# A nanobody against a DUF4279 domain-containing protein

A glutamate projecting from a helix marked the site on the target, a DUF4279 domain-containing protein from Nonomuraea. The binding loops of the starting nanobody converged on it.

Target sequence: MRIEHSATLRIMSDVHSPIEISEALGVRPSAVTHTGDWELEASAHGNEASLEELIRAVTDPLLGLADKLASLASQGATIELHLTRDLLGPGAGALCFMLDAPVIKLLGEVGAEVWIDEYDEVEWERNAHTPSA

Starting nanobody: QVQLVESGGGLVQAGGSLRLSCAASGSIENVISEGWYRQAPGKQRELVATIYSNGYTKYADSVKGRFTISRDNAKNTVYLQMNSLKPEDTAVYYCRHLGLRGGTVTAYWGQGTQVTVSS

Co-folded model of the target and the binder:
Amino acid sequence: MRIEHSATLRIMSDVHSPIEISEALGVRPSAVTHTGDWELEASAHGNEASLEELIRAVTDPLLGLADKLASLASQGATIELHLTRDLLGPGAGALCFMLDAPVIKLLGEVGAEVWIDEYDEVEWERNAHTPSA
Amino acid sequence: QVQLVESGGGLVQAGGSLRLSCAASGSIENVISEGWYRQAPGKQRELVATIYSNGYTKYADSVKGRFTISRDNAKNTVYLQMNSLKPEDTAVYYCRHLGLRGGTVTAYWGQGTQVTVSS
Repeated sequence: MRIEHSATLRIMSDVHSPIEISEALGVRPSAVTHTGDWELEASAHGNEASLEELIRAVTDPLLGLADKLASLASQGATIELHLTRDLLGPGAGALCFMLDAPVIKLLGEVGAEVWIDEYDEVEWERNAHTPSA
Repeated sequence: QVQLVESGGGLVQAGGSLRLSCAASGSIENVISEGWYRQAPGKQRELVATIYSNGYTKYADSVKGRFTISRDNAKNTVYLQMNSLKPEDTAVYYCRHLGLRGGTVTAYWGQGTQVTVSS
């Protein structure tokens, strides 16, 4: 079974640059998008890490910073936790994850939304051997 | 290069106790979690206990109340205290550390230590 996971905590702002966000939080981003969004990202191949562990990787650096994040949000920043699954092979398993209490508390205090995307390449690979009529 | 070395396994009678240790022989940047997994013959490897970098712990239901995971930061060592051992706890126990570098999560595994609980 081939699955790739990622978790991304993203801060989007028209007011603060990524440098200003880093300074406000005392945390450097792992990436900045081409549109200027501040991100912490963690990804894993296969079953090397659970989705829960990836979520903790991008939220734990921000535990204890809820007031600073809430301040950014009150000034117009949008905060998201984005979860991605890529189903790259046959026999993909069920989606199963949970948000631990510390994570729920952080996300709630800062007004963050959770987004889940799943991309299924298994159907594409199957259809590649069945030409259209 | 990081190596994890487990110690403290062995043969023990049911109801007994063992303490497993896991020491890292290098540094792992941005540790997300440290934990213990076990694998009995013919079974899949299963989570036993995890400790996250902020101290939050999680346990498999089968070991709650009997096993305790802990970390000694001064020794850079993670422990699993196993009390009230049962024959069902017989397995190879593996230490795992999970690190984050540049957005990529890397799992580091020890070689395993055998725990055998006789009735």

All structures, and the effect of each swap on binding, were computed rather than measured. The glutamate was Glu53, with each chain numbered sequentially rather than by an antibody scheme. Every round altered the parent sequence, the best nanobody up to that point.

## Round 1: Asparagine in place of Arg96

Arg96, in the binder's CDR3 loop, formed a salt bridge with target Glu53. With asparagine there, predicted binding suffered severely, and the swap was discarded. The variant could not be placed reliably on the target, probably because a short, neutral side chain could not replace the charge pair.

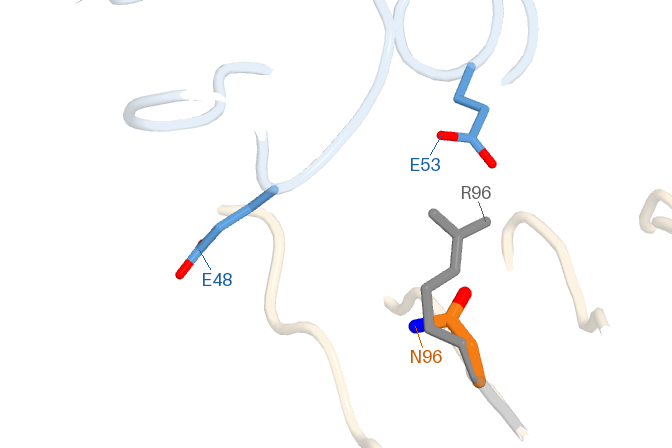
Asparagine (orange) in place of Arg96 (gray), overlaid on the parent's pose, with target Glu48 and Glu53 (blue). Only one of the repeated predictions is pictured each time, with dashes for its possible hydrogen bonds; the text counts only contacts that most of the models share.

## Round 2: Aspartate in place of Asn54

Asn54, in CDR2, only grazed target Arg56, Asp60 and Leu63. The modelled interface after the swap was more stable, and the variant became the parent sequence. Asp54 formed a salt bridge with Arg56 and rested against Leu63, while binder Ile32 also reached Arg56. Either the new contacts or simply the removal of asparagine may have helped.

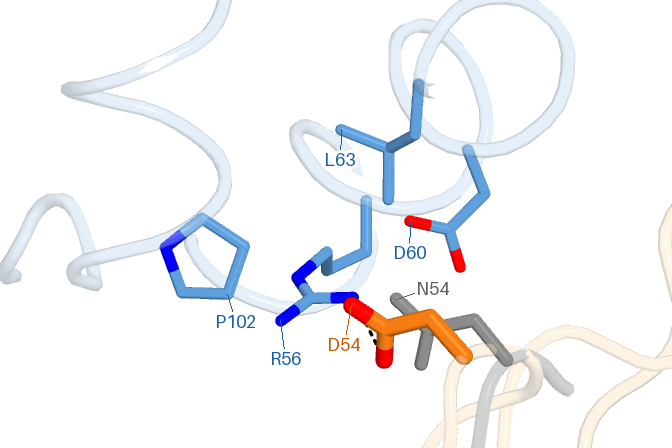
Aspartate in place of Asn54, with target Arg56, Asp60 and Leu63.

## Round 3: Glycine in place of Ala107

Ala107, in CDR3, brushed target Glu48. Grafting glycine onto the parent sequence left its predicted grip about the same, so alanine stayed. Glycine made no lasting contact, suggesting that the methyl group had contributed little.

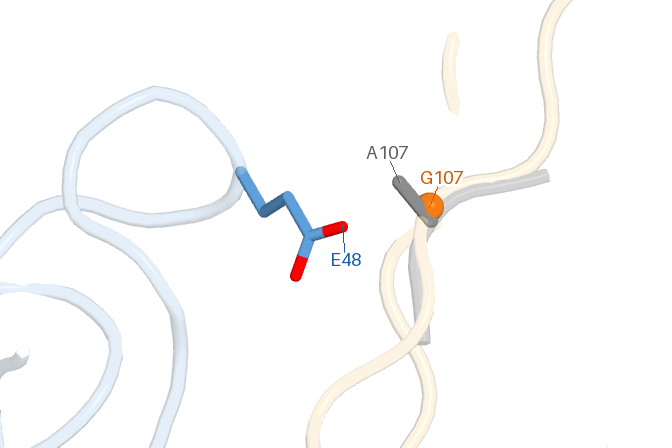
Glycine in place of Ala107, with target Glu48.

## Round 4: Lysine in place of Leu98

Leu98, in CDR3, lay against target Glu53. With lysine, computed binding fell sharply, and leucine was retained. No dependable binding arrangement emerged. Despite the nearby acid, this position may have needed leucine's compact, nonpolar shape.

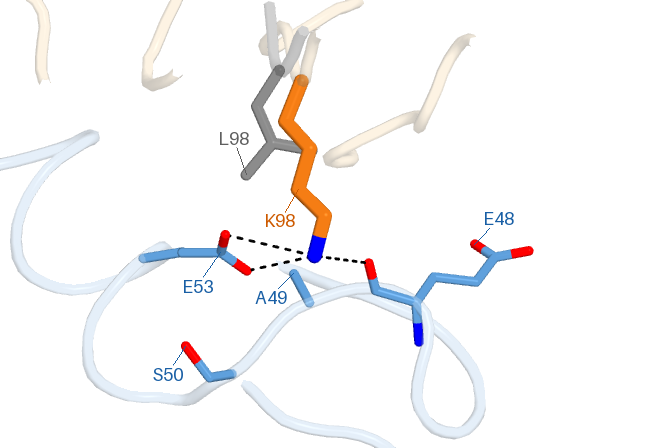
Lysine in place of Leu98, with target Glu48, Ala49 and Glu53.

## Round 5: Serine in place of Tyr56

Tyr56, in CDR2, leaned on target Asp100 and Pro102. The interface with serine was predicted to be less stable, and tyrosine remained. Serine hydrogen-bonded to target Arg56, apparently too little to make up for the ring's broad contact.

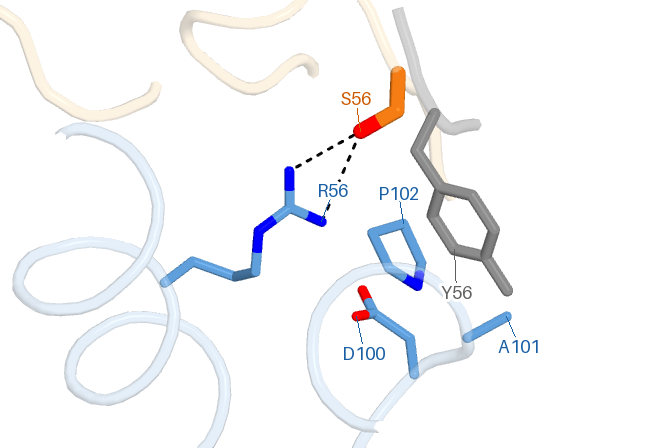
Serine in place of Tyr56, with target Arg56, Asp100 and Pro102.

## Round 6: Threonine in place of Gly103

Gly103, in CDR3, was hydrogen-bonded backbone to backbone with Ser43 on a target strand. Introducing threonine tightened the predicted grip, and the swap was carried forward. Thr103 preserved the pairing and added packing against target Glu41. Its branched side chain, well suited to strands, may also have steadied the loop.

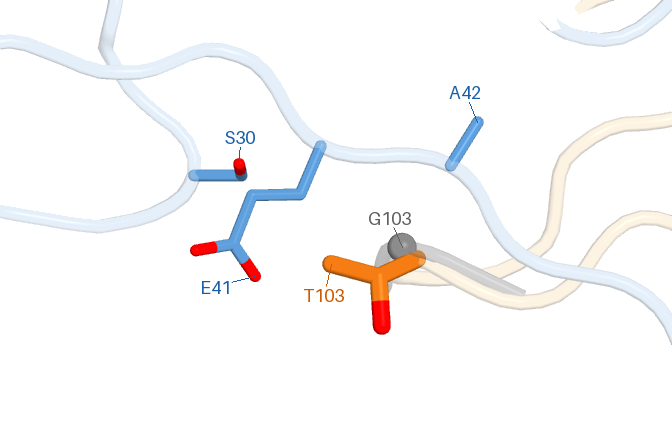
Threonine in place of Gly103, with target Ser30, Glu41 and Ala42.

## Round 7: Alanine in place of Val105

Val105, in CDR3, also paired with the backbone of target Ser43, and it touched target Ala49 and Leu54. With alanine, predicted binding improved, and the swap joined the parent sequence.

Ala105 kept only the backbone pairing. Elsewhere, binder Arg96 gained a hydrogen bond to the backbone of target Glu48, Ile32 shifted from target Arg56 to Glu53, and Asp54 drew near the like charge of target Asp60. The smaller side chain perhaps let the nanobody settle more favorably overall.

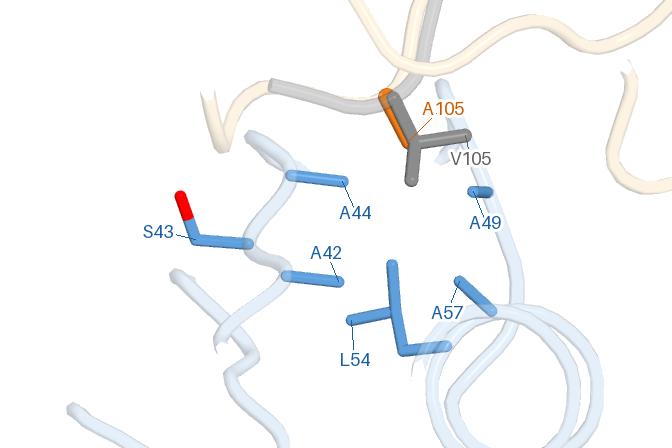
Alanine in place of Val105, with target Ser43, Ala49 and Leu54.

## Round 8: Valine in place of Ile32

Ile32, in CDR1, sat against Glu53 and Ala57 on the target helix. The modelled interface with valine was about as stable as before, and isoleucine stayed. Valine touched target Arg56 and Ala57, seemingly an even trade.

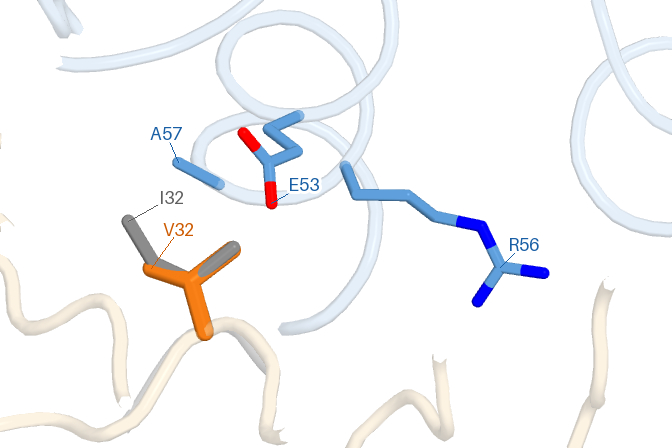
Valine in place of Ile32, with target Glu53, Arg56 and Ala57.

## Round 9: Phenylalanine in place of Leu98

Leu98 now contacted target Ala49 and Glu53. Putting phenylalanine there greatly loosened the predicted grip, and the swap was dropped. The ring met the same partners, but among other shifts, binder Ile32 and Tyr52 lost contact with Glu53. Its bulk probably disturbed the surrounding fit, so nonpolar character alone seemed insufficient.

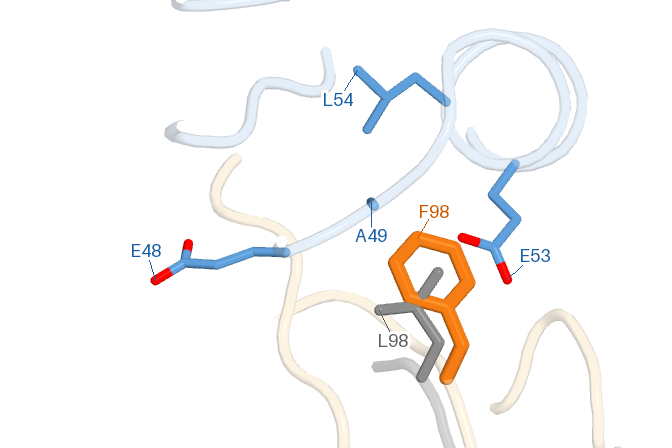
Phenylalanine in place of Leu98, with target Ala49, Glu53 and Leu54.

## Round 10: Glycine in place of Asp54

Asp54 paired with target Arg56, touched Leu63 and lay close to Asp60. With glycine, computed binding was essentially unaffected, and aspartate remained.

Glycine scarcely reached Asp60, binder Ser53 lost its hydrogen bond to that residue, and binder Lys58 gained a salt bridge with target Asp100. The bridge to Arg56 thus looked dispensable, its loss perhaps offset by the new pairing and by relief of repulsion from Asp60.

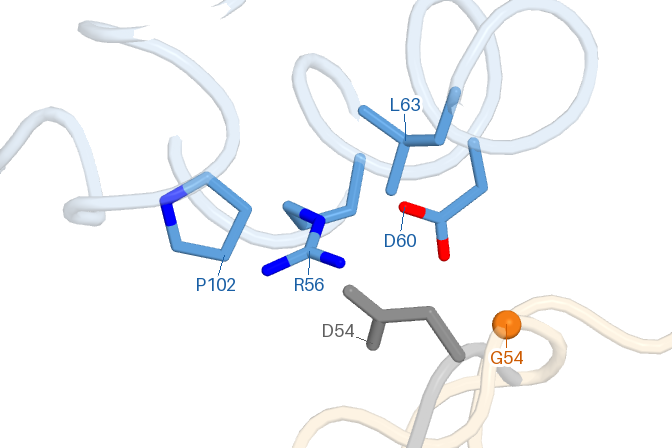
Glycine in place of Asp54, with target Arg56, Asp60 and Leu63.

## Round 11: Asparagine in place of Lys58

Lys58, in CDR2, formed a salt bridge with target Glu52 and lay along target Met98. The predicted stability of the interface hardly changed with asparagine, and lysine was kept. Asn58 merely skimmed Met98, implying that this salt bridge offered little net benefit.

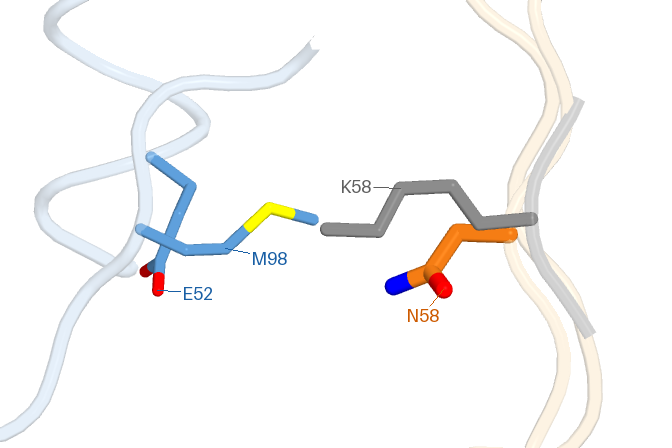
Asparagine in place of Lys58, with target Glu52 and Met98.

## Round 12: Lysine in place of Tyr52

Tyr52, in CDR2, pressed against target Glu53 and Arg56. Grafting in lysine left the expected grip much as it was, and the parent sequence stood. Lysine still touched Arg56 and formed a salt bridge with target Glu52, which may have compensated for the lost ring.

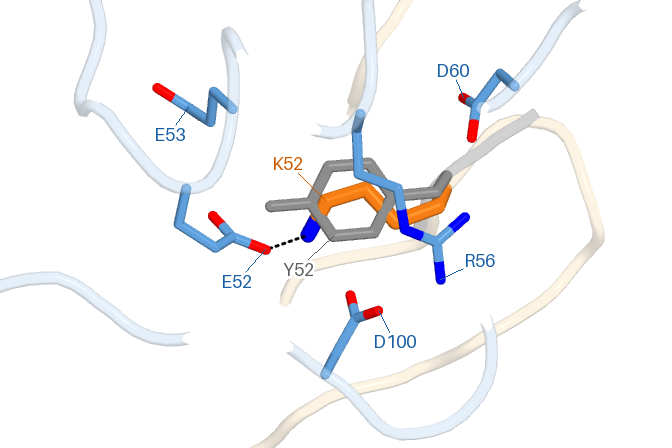
Lysine in place of Tyr52, with target Glu52, Glu53 and Arg56.

## Round 13: Phenylalanine in place of Ile32

Ile32 rested on target Glu53 and Ala57. With phenylalanine, predicted binding held roughly level, and the swap was not adopted. The ring kept those contacts, although binder Arg96 lost its hydrogen bond to target Glu48. The position appeared to accept nonpolar side chains of varied size.

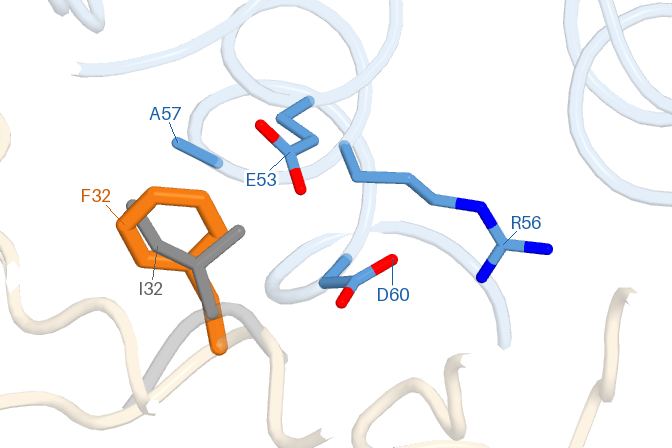
Phenylalanine in place of Ile32, with target Glu53, Arg56 and Ala57.

## Round 14: Arginine in place of Ser53

Ser53, in CDR2, hydrogen-bonded to target Asp60. The computed interface was about equally stable after the swap, so serine stayed. Arginine made only glancing contact with Asp60 and formed no salt bridge, suggesting that neither side chain added much.

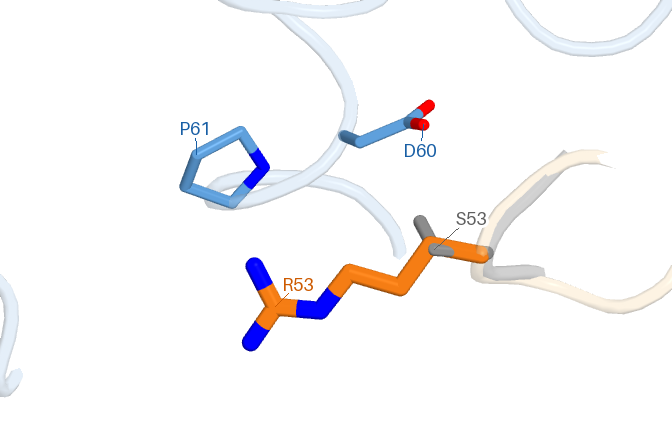
Arginine in place of Ser53, with target Asp60 and Pro61.

## Round 15: Glutamate in place of Tyr56

Tyr56 by now lay against target Arg56, Asp100 and Pro102. Installing glutamate weakened the predicted grip, and tyrosine was retained. Glutamate formed a salt bridge with Arg56 and touched Pro102, but brought its negative charge near Asp100. As with serine, losing the ring was the likely cost, perhaps compounded here by repulsion.

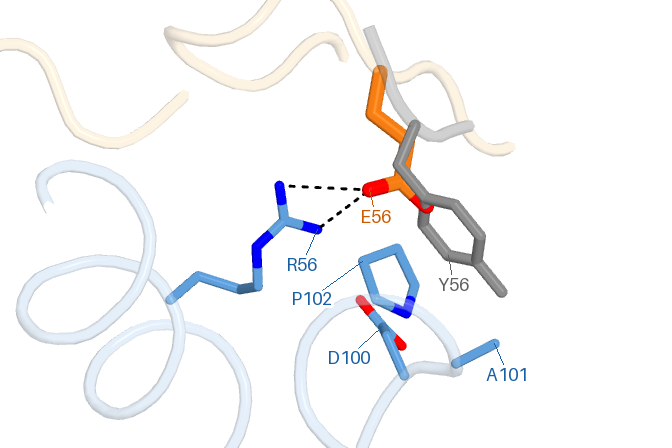
Glutamate in place of Tyr56, with target Arg56, Asp100 and Pro102.

## Round 16: Lysine in place of Arg96

Arg96 held its salt bridge with target Glu53 and its hydrogen bond to the backbone of target Glu48. With lysine, predicted binding was little changed, and arginine remained. Lysine reproduced these interactions. Set beside the asparagine result, this suggested that a positive charge on a long side chain was what mattered.

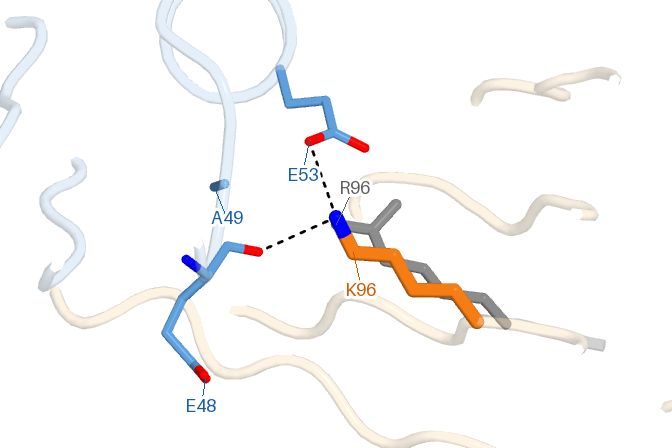
Lysine in place of Arg96, with target Glu48, Ala49 and Glu53.

## The resulting design

The best design carried aspartate in place of Asn54, threonine in place of Gly103 and alanine in place of Val105. It was predicted to bind far better than the starting nanobody, and its interface was modelled with confidence.

Final nanobody: QVQLVESGGGLVQAGGSLRLSCAASGSIENVISEGWYRQAPGKQRELVATIYSDGYTKYADSVKGRFTISRDNAKNTVYLQMNSLKPEDTAVYYCRHLGLRGTTATAYWGQGTQVTVSS

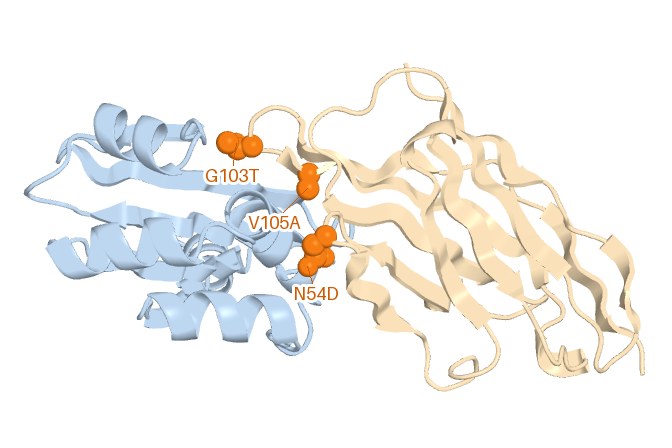
The final complex, with the target in pale blue, the binder in pale orange and the side chains that differ from the start as orange spheres.

## What the target asked of a binder

The predictions favored a close fit around target Glu53, with arginine or lysine at binder position 96 and leucine at 98. They also favored tyrosine at binder position 56, against target Asp100 and Pro102. Where CDR3 paired with the backbone of target Ser43, threonine was preferred at 103 and the small alanine at 105. At binder position 54, aspartate outdid asparagine, and glycine later served about as well as aspartate.

Binder positions 32, 52, 53, 58 and 107 tolerated the swaps tried, and a new salt bridge did not guarantee a gain. The changes to avoid, on these predictions, were a short neutral side chain at 96, a charged or bulky aromatic one at 98, and a small polar or acidic replacement for the ring at 56.